# Mutating a minibinder against a Paenibacillus thioredoxin family protein

The target was a thioredoxin family protein from Paenibacillus.

Target sequence: MSMKTLTQDNLNQILAPTGVTLVEFGAPWCPPCKVLLPLLDELDQEHGSDVSIIKINVDESPESSSHYQIMSLPTVMFFKDGVPQDRLVGLRPKTVYQEKIKQLLA

Starting binder sequence: DLEGLSEEELMRRYRNLHIQLKRALRRGDERRIRRILRRIRRVHRRIGRIFGIDDSILRDVLDSTFKGDEDLKRRLFADFDIVVAEEND

A model of the two together, with the target as the first chain:
């Protein structure tokens, strides 16, 4: 299991039908998104066997971003078994993301 | 003035400046590019104070915008001290 960047505007087609997936919506121009990236790397290293992480550039994936009504960056959505469970808008402390992951894996 | 703007207003202005920068880059309008870069730096410093973000992040942001034009990027970054201002991060 690994972290990957969405290369086609097809998020709903590649969401895993089982398990926990984090989807980060961001952009290259977004400063707090740049700060979030290494945090996501840490989460992947800590939970990579249990969760998948997908990164989305909203400027390159407008339909996927519009589908989930992404209005502010960064936004991290949490999916379980292909179904959206929660979202965190804005940059949050690492522990907030970790607690959400724990809740979903429980 | 930037002092009264909310986080969302600052980010919206910042995004719009990057759109304007991409347009100016396509037209080759260096005078306009330089003017936009000065405004981007000003808004970025305000964003950095709000989010606790180091000035070095500005270089990373601009690298994405200048993708494909390395000669112009190198010249402009030097003129605006973007690389030099980041030496102590």
């Amino acid at each position: 299991m690994s972290m990957k960047t969405l290369t086609q505007d097809n998020l709903n087609q590649i969401l895993a039908p089982t398990g926990v997936t984090l989807v980060e919506f961001g952009a290259p121009w977004c400063p707090p998104c740049k700060v979030l990236l290494p945090l996501l790397d840490e989460l992947d290293q800590e939970h990579g066997s249990d969760v998948s992480i997908i990164k989305i550039n909203v400027d390159e994936s407008p339909e996927s971003s519009s589908h989930y009504q992404i209005m502010s960056l960064p936004t991290v959505m949490f999916f379980k078994d292909g179904v959206p469970q929660d979202r965190l808008v804005g940059l949050r402390p690492k522990t907030v993301y970790q607690e959400k992951i724990k809740q979903l894996l429980a | 003035d930037l002092e009264g703007l909310s986080e969302e207003e600052l980010m919206r202005r910042y995004r719009n400046l990057h759109i304007q920068l991409k347009r100016a880059l396509r037209r080759g309008d260096e005078r306009r590019i330089r003017r936009i870069l000065r405004r981007i730096r000003r808004v970025h410093r305000r964003i950095g104070r709000i989010f606790g973000i180091d000035d070095s992040i500005l270089r990373d942001v601009l690298d994405s915008t200048f993708k494909g034009d390395e000669d112009l990027k190198r010249r402009l970054f030097a003129d605006f001290d973007i690389v030099v201002a980041e030496e102590n991060d």

All structures and effects described here were computed, not measured, with each effect drawn from a comparison of predicted interfaces.

## R15→Q + F51→I + I53→R

This variant was predicted to diminish binding, so the starting design remained the baseline. Binder R15, in helix 1, had lain against target W29 and formed a salt bridge with target D59, while binder F51 and I53 had covered target P32. No reliable pose emerged. Removing a charge pair while putting arginine on a nonpolar patch may explain the loss.

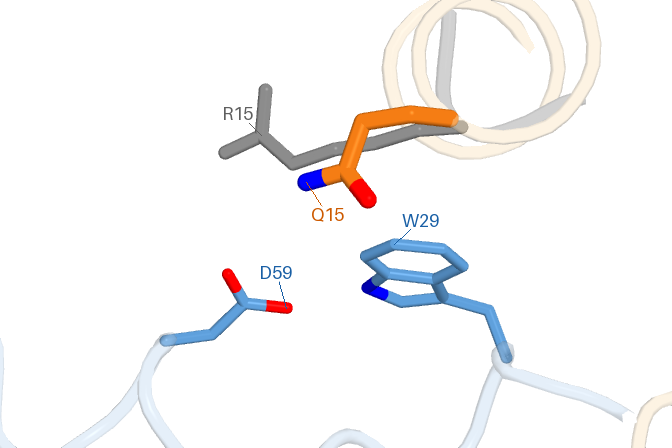
R15→Q near target W29 and D59, with the variant overlaid on the earlier pose; in close-ups, old side chains are gray, new ones orange and target residues blue. The close-ups each come from a single predicted structure, whose polar contacts are dashed; only those that persist from model to model count as bonds in the text.

## F51→L + E87→D

The pair was superior by the score and became the baseline. In helix 2, L51 touched target P32 as phenylalanine had, while position 87 stayed off the interface. Binder T65 gained a hydrogen bond to the backbone of target P28, but other contacts were both made and lost, leaving the cause uncertain.

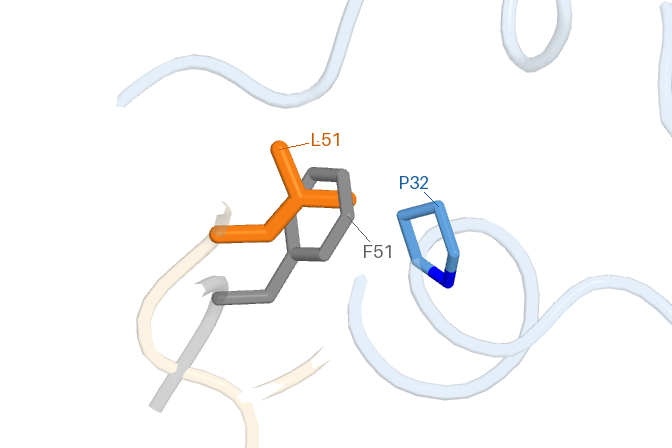
F51→L beside target P32.

## I33→A + L51→W + I53→L

These mutations were predicted to boost binding and were carried forward. W51 reached beyond target P32 to G90 and L91, loop residue L53 preserved the contacts with target P31, P32 and V35, and A33 made none. The broad indole ring plausibly helped by covering more surface, although its effect was not isolated.

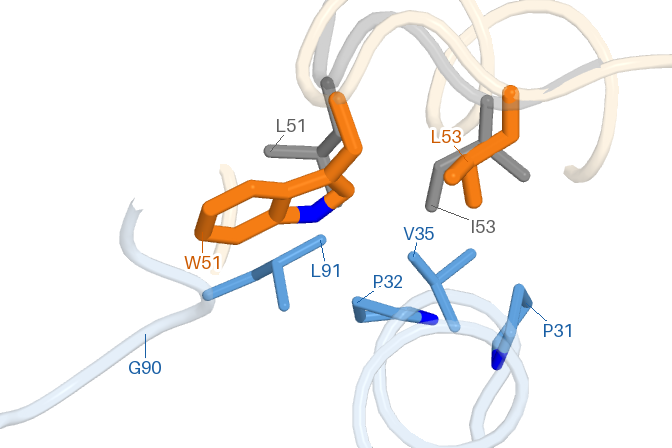
I53→L and L51→W with target P31, P32, V35, G90 and L91.

## N16→R + L25→I + W51→Y

By the score, this variant was far inferior, and it was discarded. Y51 retained target P32 and L91 but lost G90, and binder S64 lost a hydrogen bond to the backbone of target P28. Positions 16 and 25, in helix 1, had no lasting target contact, though indirect effects remained possible.

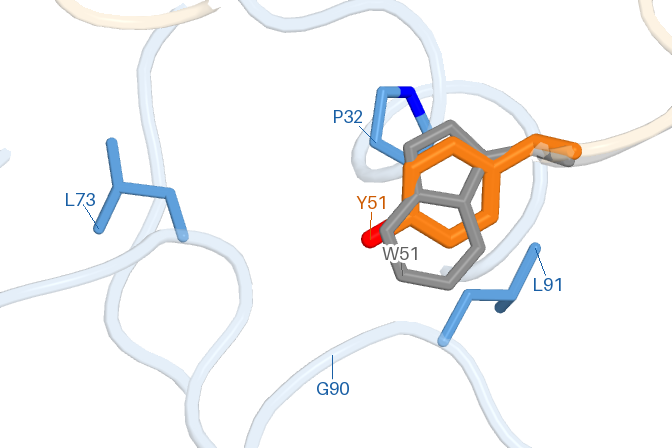
W51→Y with target P32, L73, G90 and L91.

## Y14→L + W51→Y + D89→Q

A predicted boost in binding made this variant the baseline. L14, in helix 1, touched target W29 and P31 as tyrosine had, binder E8 gained target M71, and Q89 stayed off the interface. This time Y51 kept target P32, G90 and L91. The opposite outcomes of two variants containing W51→Y showed how much the accompanying mutations mattered.

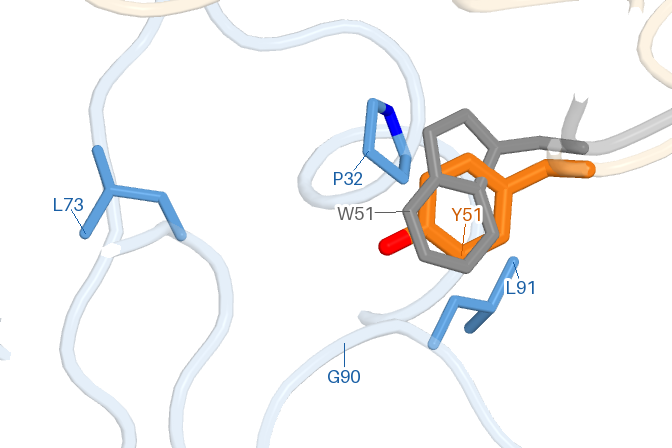
W51→Y with target P32, L73, G90 and L91.

## M11→P + L14→I + R15→F

This combination was predicted to diminish binding greatly and was dropped. All three binder positions had touched target W29, with M11 also covering C30 and P32, but the variant could not be placed with confidence. Proline lacks the backbone NH needed for helical hydrogen bonding and may have distorted helix 1; phenylalanine could not replace arginine's charge.

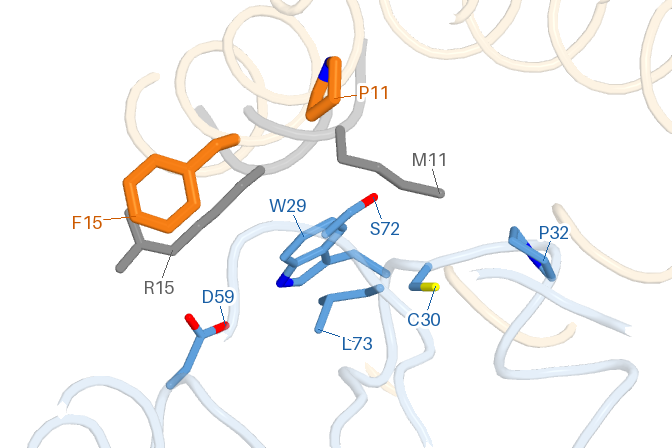
R15→F and M11→P near target W29, C30, P32 and D59, with the variant overlaid on the earlier pose.

## M11→F + L14→W + Y51→M

The variant was far inferior by the score, leaving the baseline unchanged. No dependable pose was found. Two bulky rings may have crowded target W29 and P31, where methionine and leucine had fitted, while position 51 gave up the ring that had spanned target P32, G90 and L91.

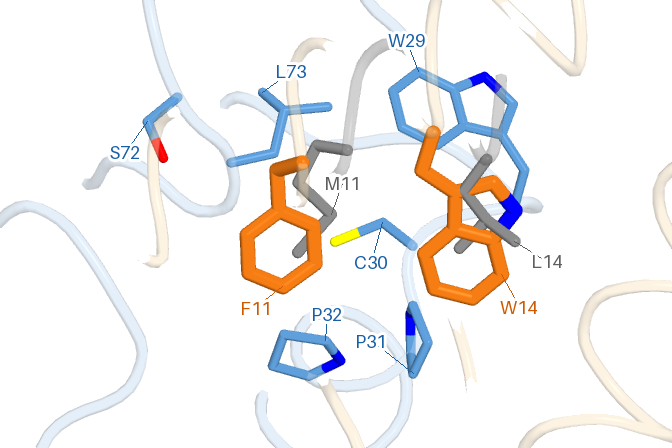
M11→F and L14→W near target W29, C30, P31 and P32.

## E7→D + Y51→F + T65→Y

Predicted binding diminished sharply, and the mutations were not kept. F51 matched tyrosine's contacts, and position 7 remained peripheral. In helix 3, T65 had hydrogen-bonded to the backbone of target P28 and W29, whereas Y65 only grazed W29. Binder S64 also lost its hydrogen bond to target K34. Tyrosine may have been too large at 65.

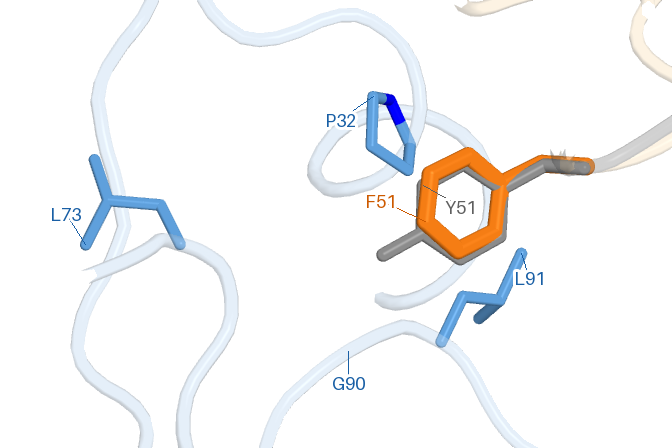
Y51→F with target P32, L73, G90 and L91.

## L14→F + L53→F + V61→M

This set was rejected as far inferior by the score. Both phenylalanines retained the leucines' partners, but M61 in helix 3 touched only target W29, where valine had also reached P31 and K34. The three larger side chains perhaps disturbed a close fit.

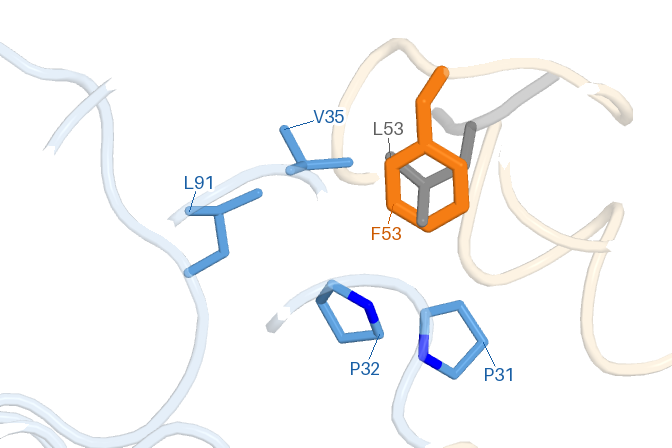
L53→F with target P31, P32, V35 and L91.

## E7→D + L14→I + T65→G

Predicted binding was essentially unchanged, and the baseline stood. D7 remained peripheral, and I14 kept target W29 and P31, consistent with a good fit for a medium aliphatic side chain. G65 merely brushed target P28. Threonine's hydrogen bonds therefore appeared dispensable, at least in this combination.

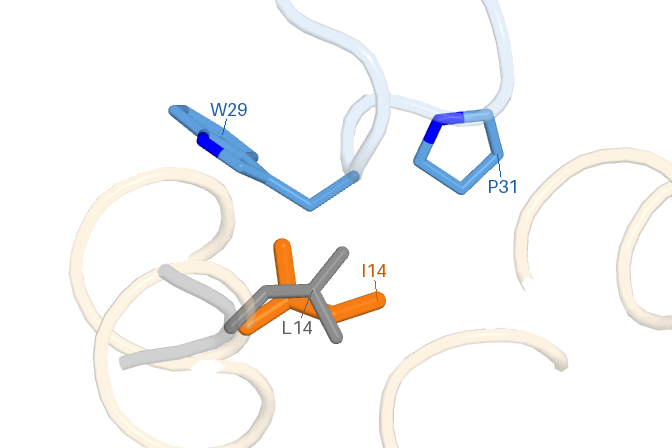
L14→I beside target W29 and P31.

## E7→D + L14→F + H18→M

These mutations were predicted to diminish binding substantially and were set aside. F14 still touched target W29 and P31, and M18, like histidine, touched W29, but binder T65 lost both hydrogen bonds. Since E7→D and the loss of those bonds had been tolerated before, the ring at 14 or the replacement of H18 seemed likelier causes.

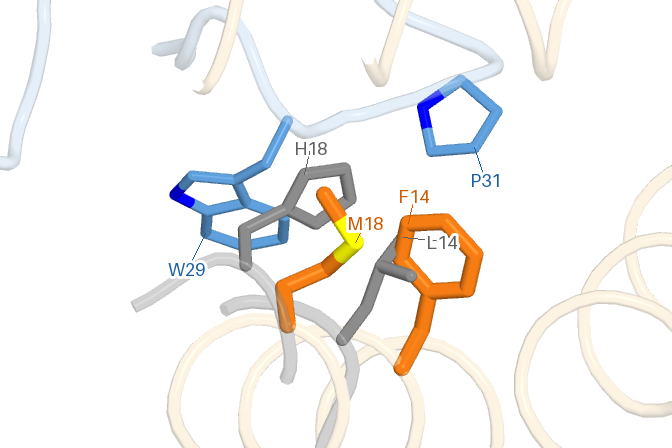
L14→F and H18→M beside target W29 and P31.

## M11→I + S64→W + T65→I

The variant was inferior by the score and was not adopted. I11 kept target W29 but exchanged C30 and P32 for L73. W64 lay against target P28 and W29 instead of hydrogen-bonding to K34, and I65 made no lasting contact. The added nonpolar bulk apparently did not compensate for the lost interactions.

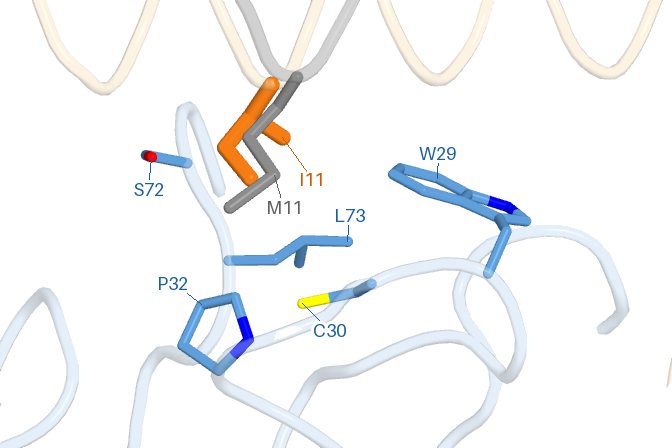
M11→I with target W29, C30, P32, S72 and L73.

## R15→A + I57→E + T65→I

A large predicted drop in binding ruled out this variant. A15 still touched target W29 but could not pair with D59, and I65 lost threonine's hydrogen bonds. New salt bridges, from E57 in helix 3 to target K34 and from binder K22 to target D59, did not offset the combined changes.

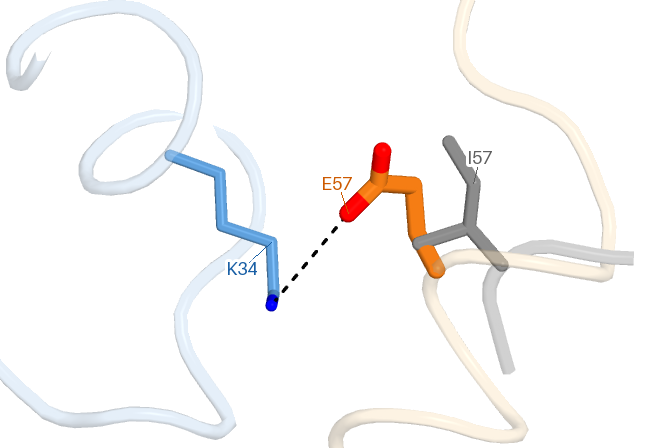
I57→E beside target K34, with the old binder overlaid on the new pose.

## E8→L + H44→M

By the score, the pair was inferior, so the baseline held. L8 added target S72 to glutamate's contact with M71, and M44 in helix 2 touched target P31 as histidine had. Binder I57 shifted from target K34 to P31 and V35, and binder T65 lost its hydrogen bonds. These contacts did not clearly explain the decline.

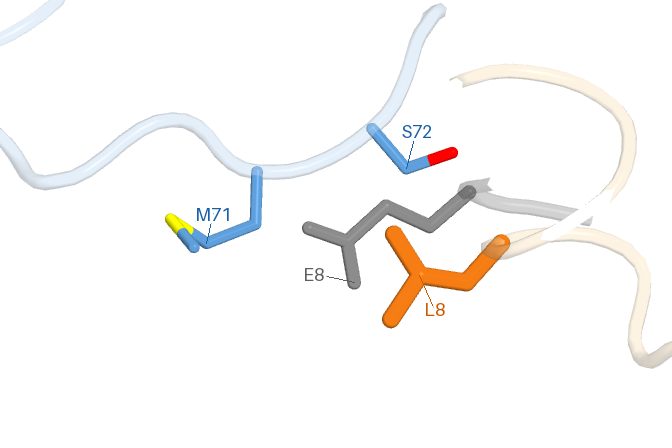
E8→L beside target M71 and S72.

## E8→D + R15→L + S64→D

This variant was predicted to diminish binding severely and was abandoned. D8 traded target M71 for a hydrogen bond to S72, and D64 turned a hydrogen bond with target K34 into a salt bridge. L15 kept target W29 but lost D59. Again, an acid paired with target K34 failed to rescue a variant lacking R15.

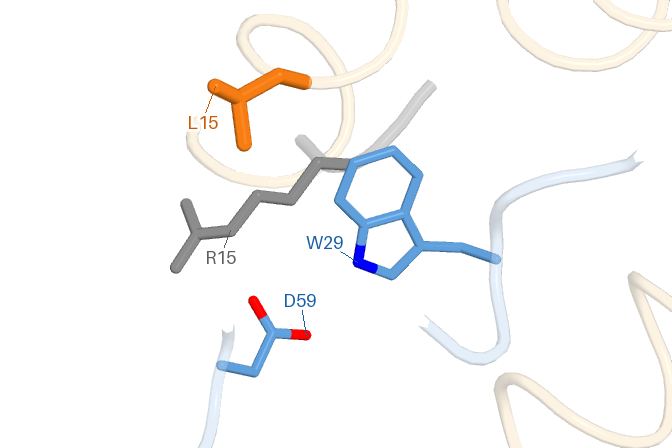
R15→L near target W29 and D59.

## H44→W + V61→A

The two mutations were far inferior by the score and were not retained. W44 still touched target P31, and A61 kept target W29, P31 and K34, but binder L14 lost P31. Tryptophan may have crowded that proline, or alanine may have filled valine's space poorly.

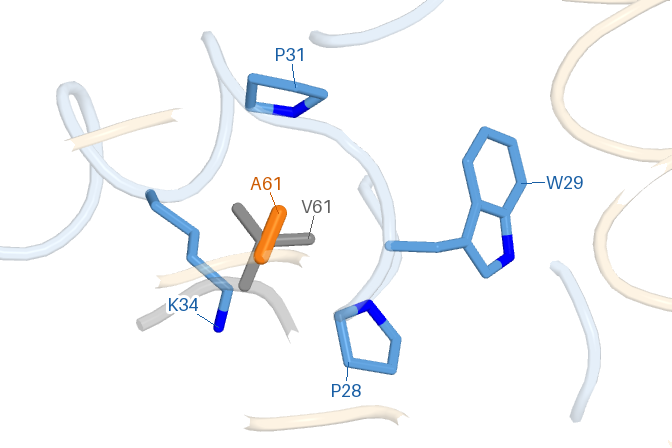
V61→A with target P28, W29, P31 and K34.

## E7→N + E8→D + R15→F

Binding was predicted to diminish markedly, and the baseline was kept. The pose shifted: F15 left target W29 and D59 for I70, M71, S72 and L73, D8 left target M71 to pair with R92, and N7 had no lasting contact. The movement suggested that R15 had helped to position helix 1.

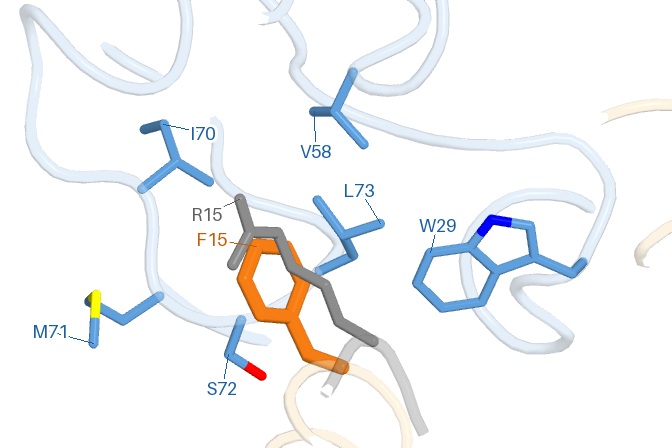
R15→F with target W29, V58 and I70 to L73, with the old binder overlaid on the new pose.

## E8→Y + I57→F

This variant proved inferior by the score and was passed over. Y8 touched target M71 as glutamate had, and F57 added target P31 and V35 to isoleucine's contact with K34. Wider coverage brought no predicted benefit, and the contacts did not reveal why.

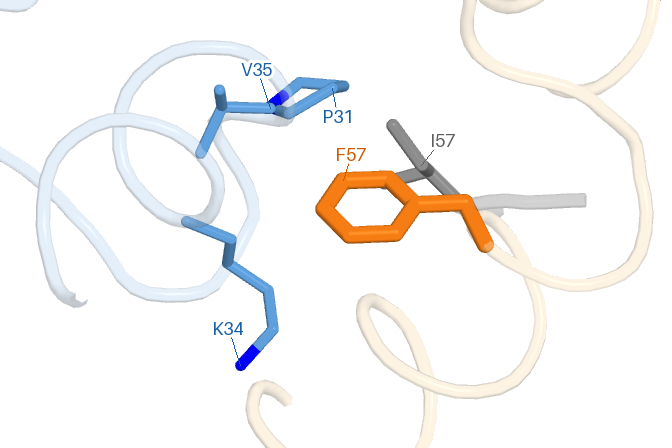
I57→F with target P31, K34 and V35.

## M11→G + L14→H + D60→Q

These mutations were predicted to diminish binding greatly and were rejected. G11 lost methionine's contacts with target W29, C30 and P32, H14 put a polar ring against target W29 and P31, and position 60 still only skimmed target K34. Binder R15 also lost its salt bridge to target D59. Helix 1 had probably lost important nonpolar support.

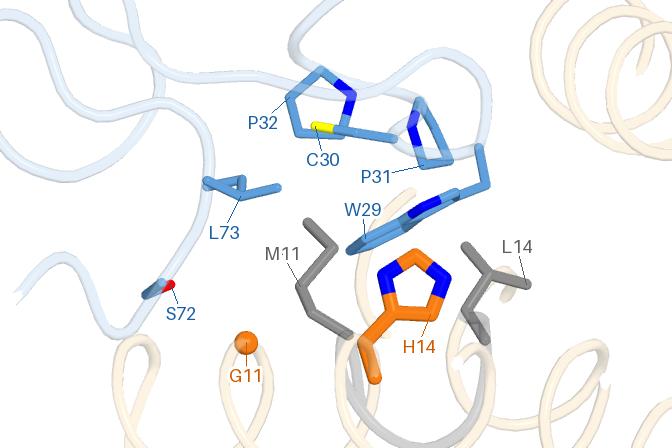
M11→G and L14→H near target W29, C30, P31 and P32.

## What the predictions favored

The best design was the baseline established by Y14→L + W51→Y + D89→Q. Relative to the start, it carried Y14→L + I33→A + F51→Y + I53→L + E87→D + D89→Q. It was far superior by the score, and its interface was predicted with confidence.

Final binder sequence: DLEGLSEEELMRRLRNLHIQLKRALRRGDERRARRILRRIRRVHRRIGRIYGLDDSILRDVLDSTFKGDEDLKRRLFADFDIVVAEDNQ

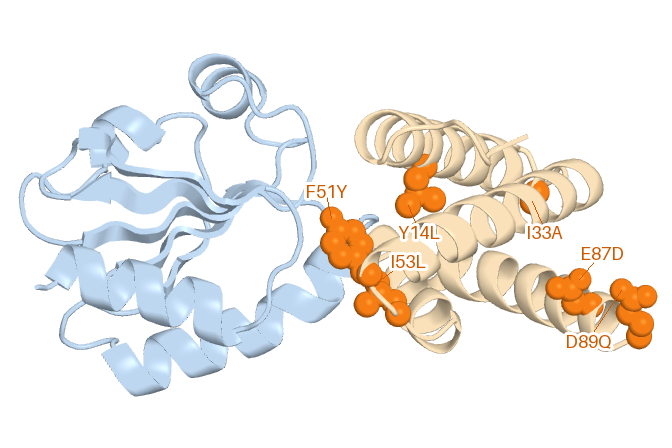
The final complex, with the target pale blue, the binder pale orange and side chains that differ from the start as orange spheres.

Because mutations always came in groups, preferences at single positions remained inferences. The predictions favored close, largely nonpolar packing around target W29, P31 and P32. In binder helix 1, this meant methionine at 11, leucine or isoleucine at 14, and arginine at 15, which both lay against target W29 and paired with D59. Tyrosine or tryptophan at binder position 51 extended coverage to target G90 and L91, while binder L53, I57 and V61 covered the stretch from target W29 to V35. Binder H18 and H44 were best left in place, and small residues suited 64 and 65.

The predictions disfavored every variant that replaced binder M11 or R15, introduced a ring in place of L14, resized V61 or put a bulky residue at 65. Neither added salt bridges to target K34 nor wider nonpolar coverage made up for disturbing the fit around target W29 and its neighboring prolines.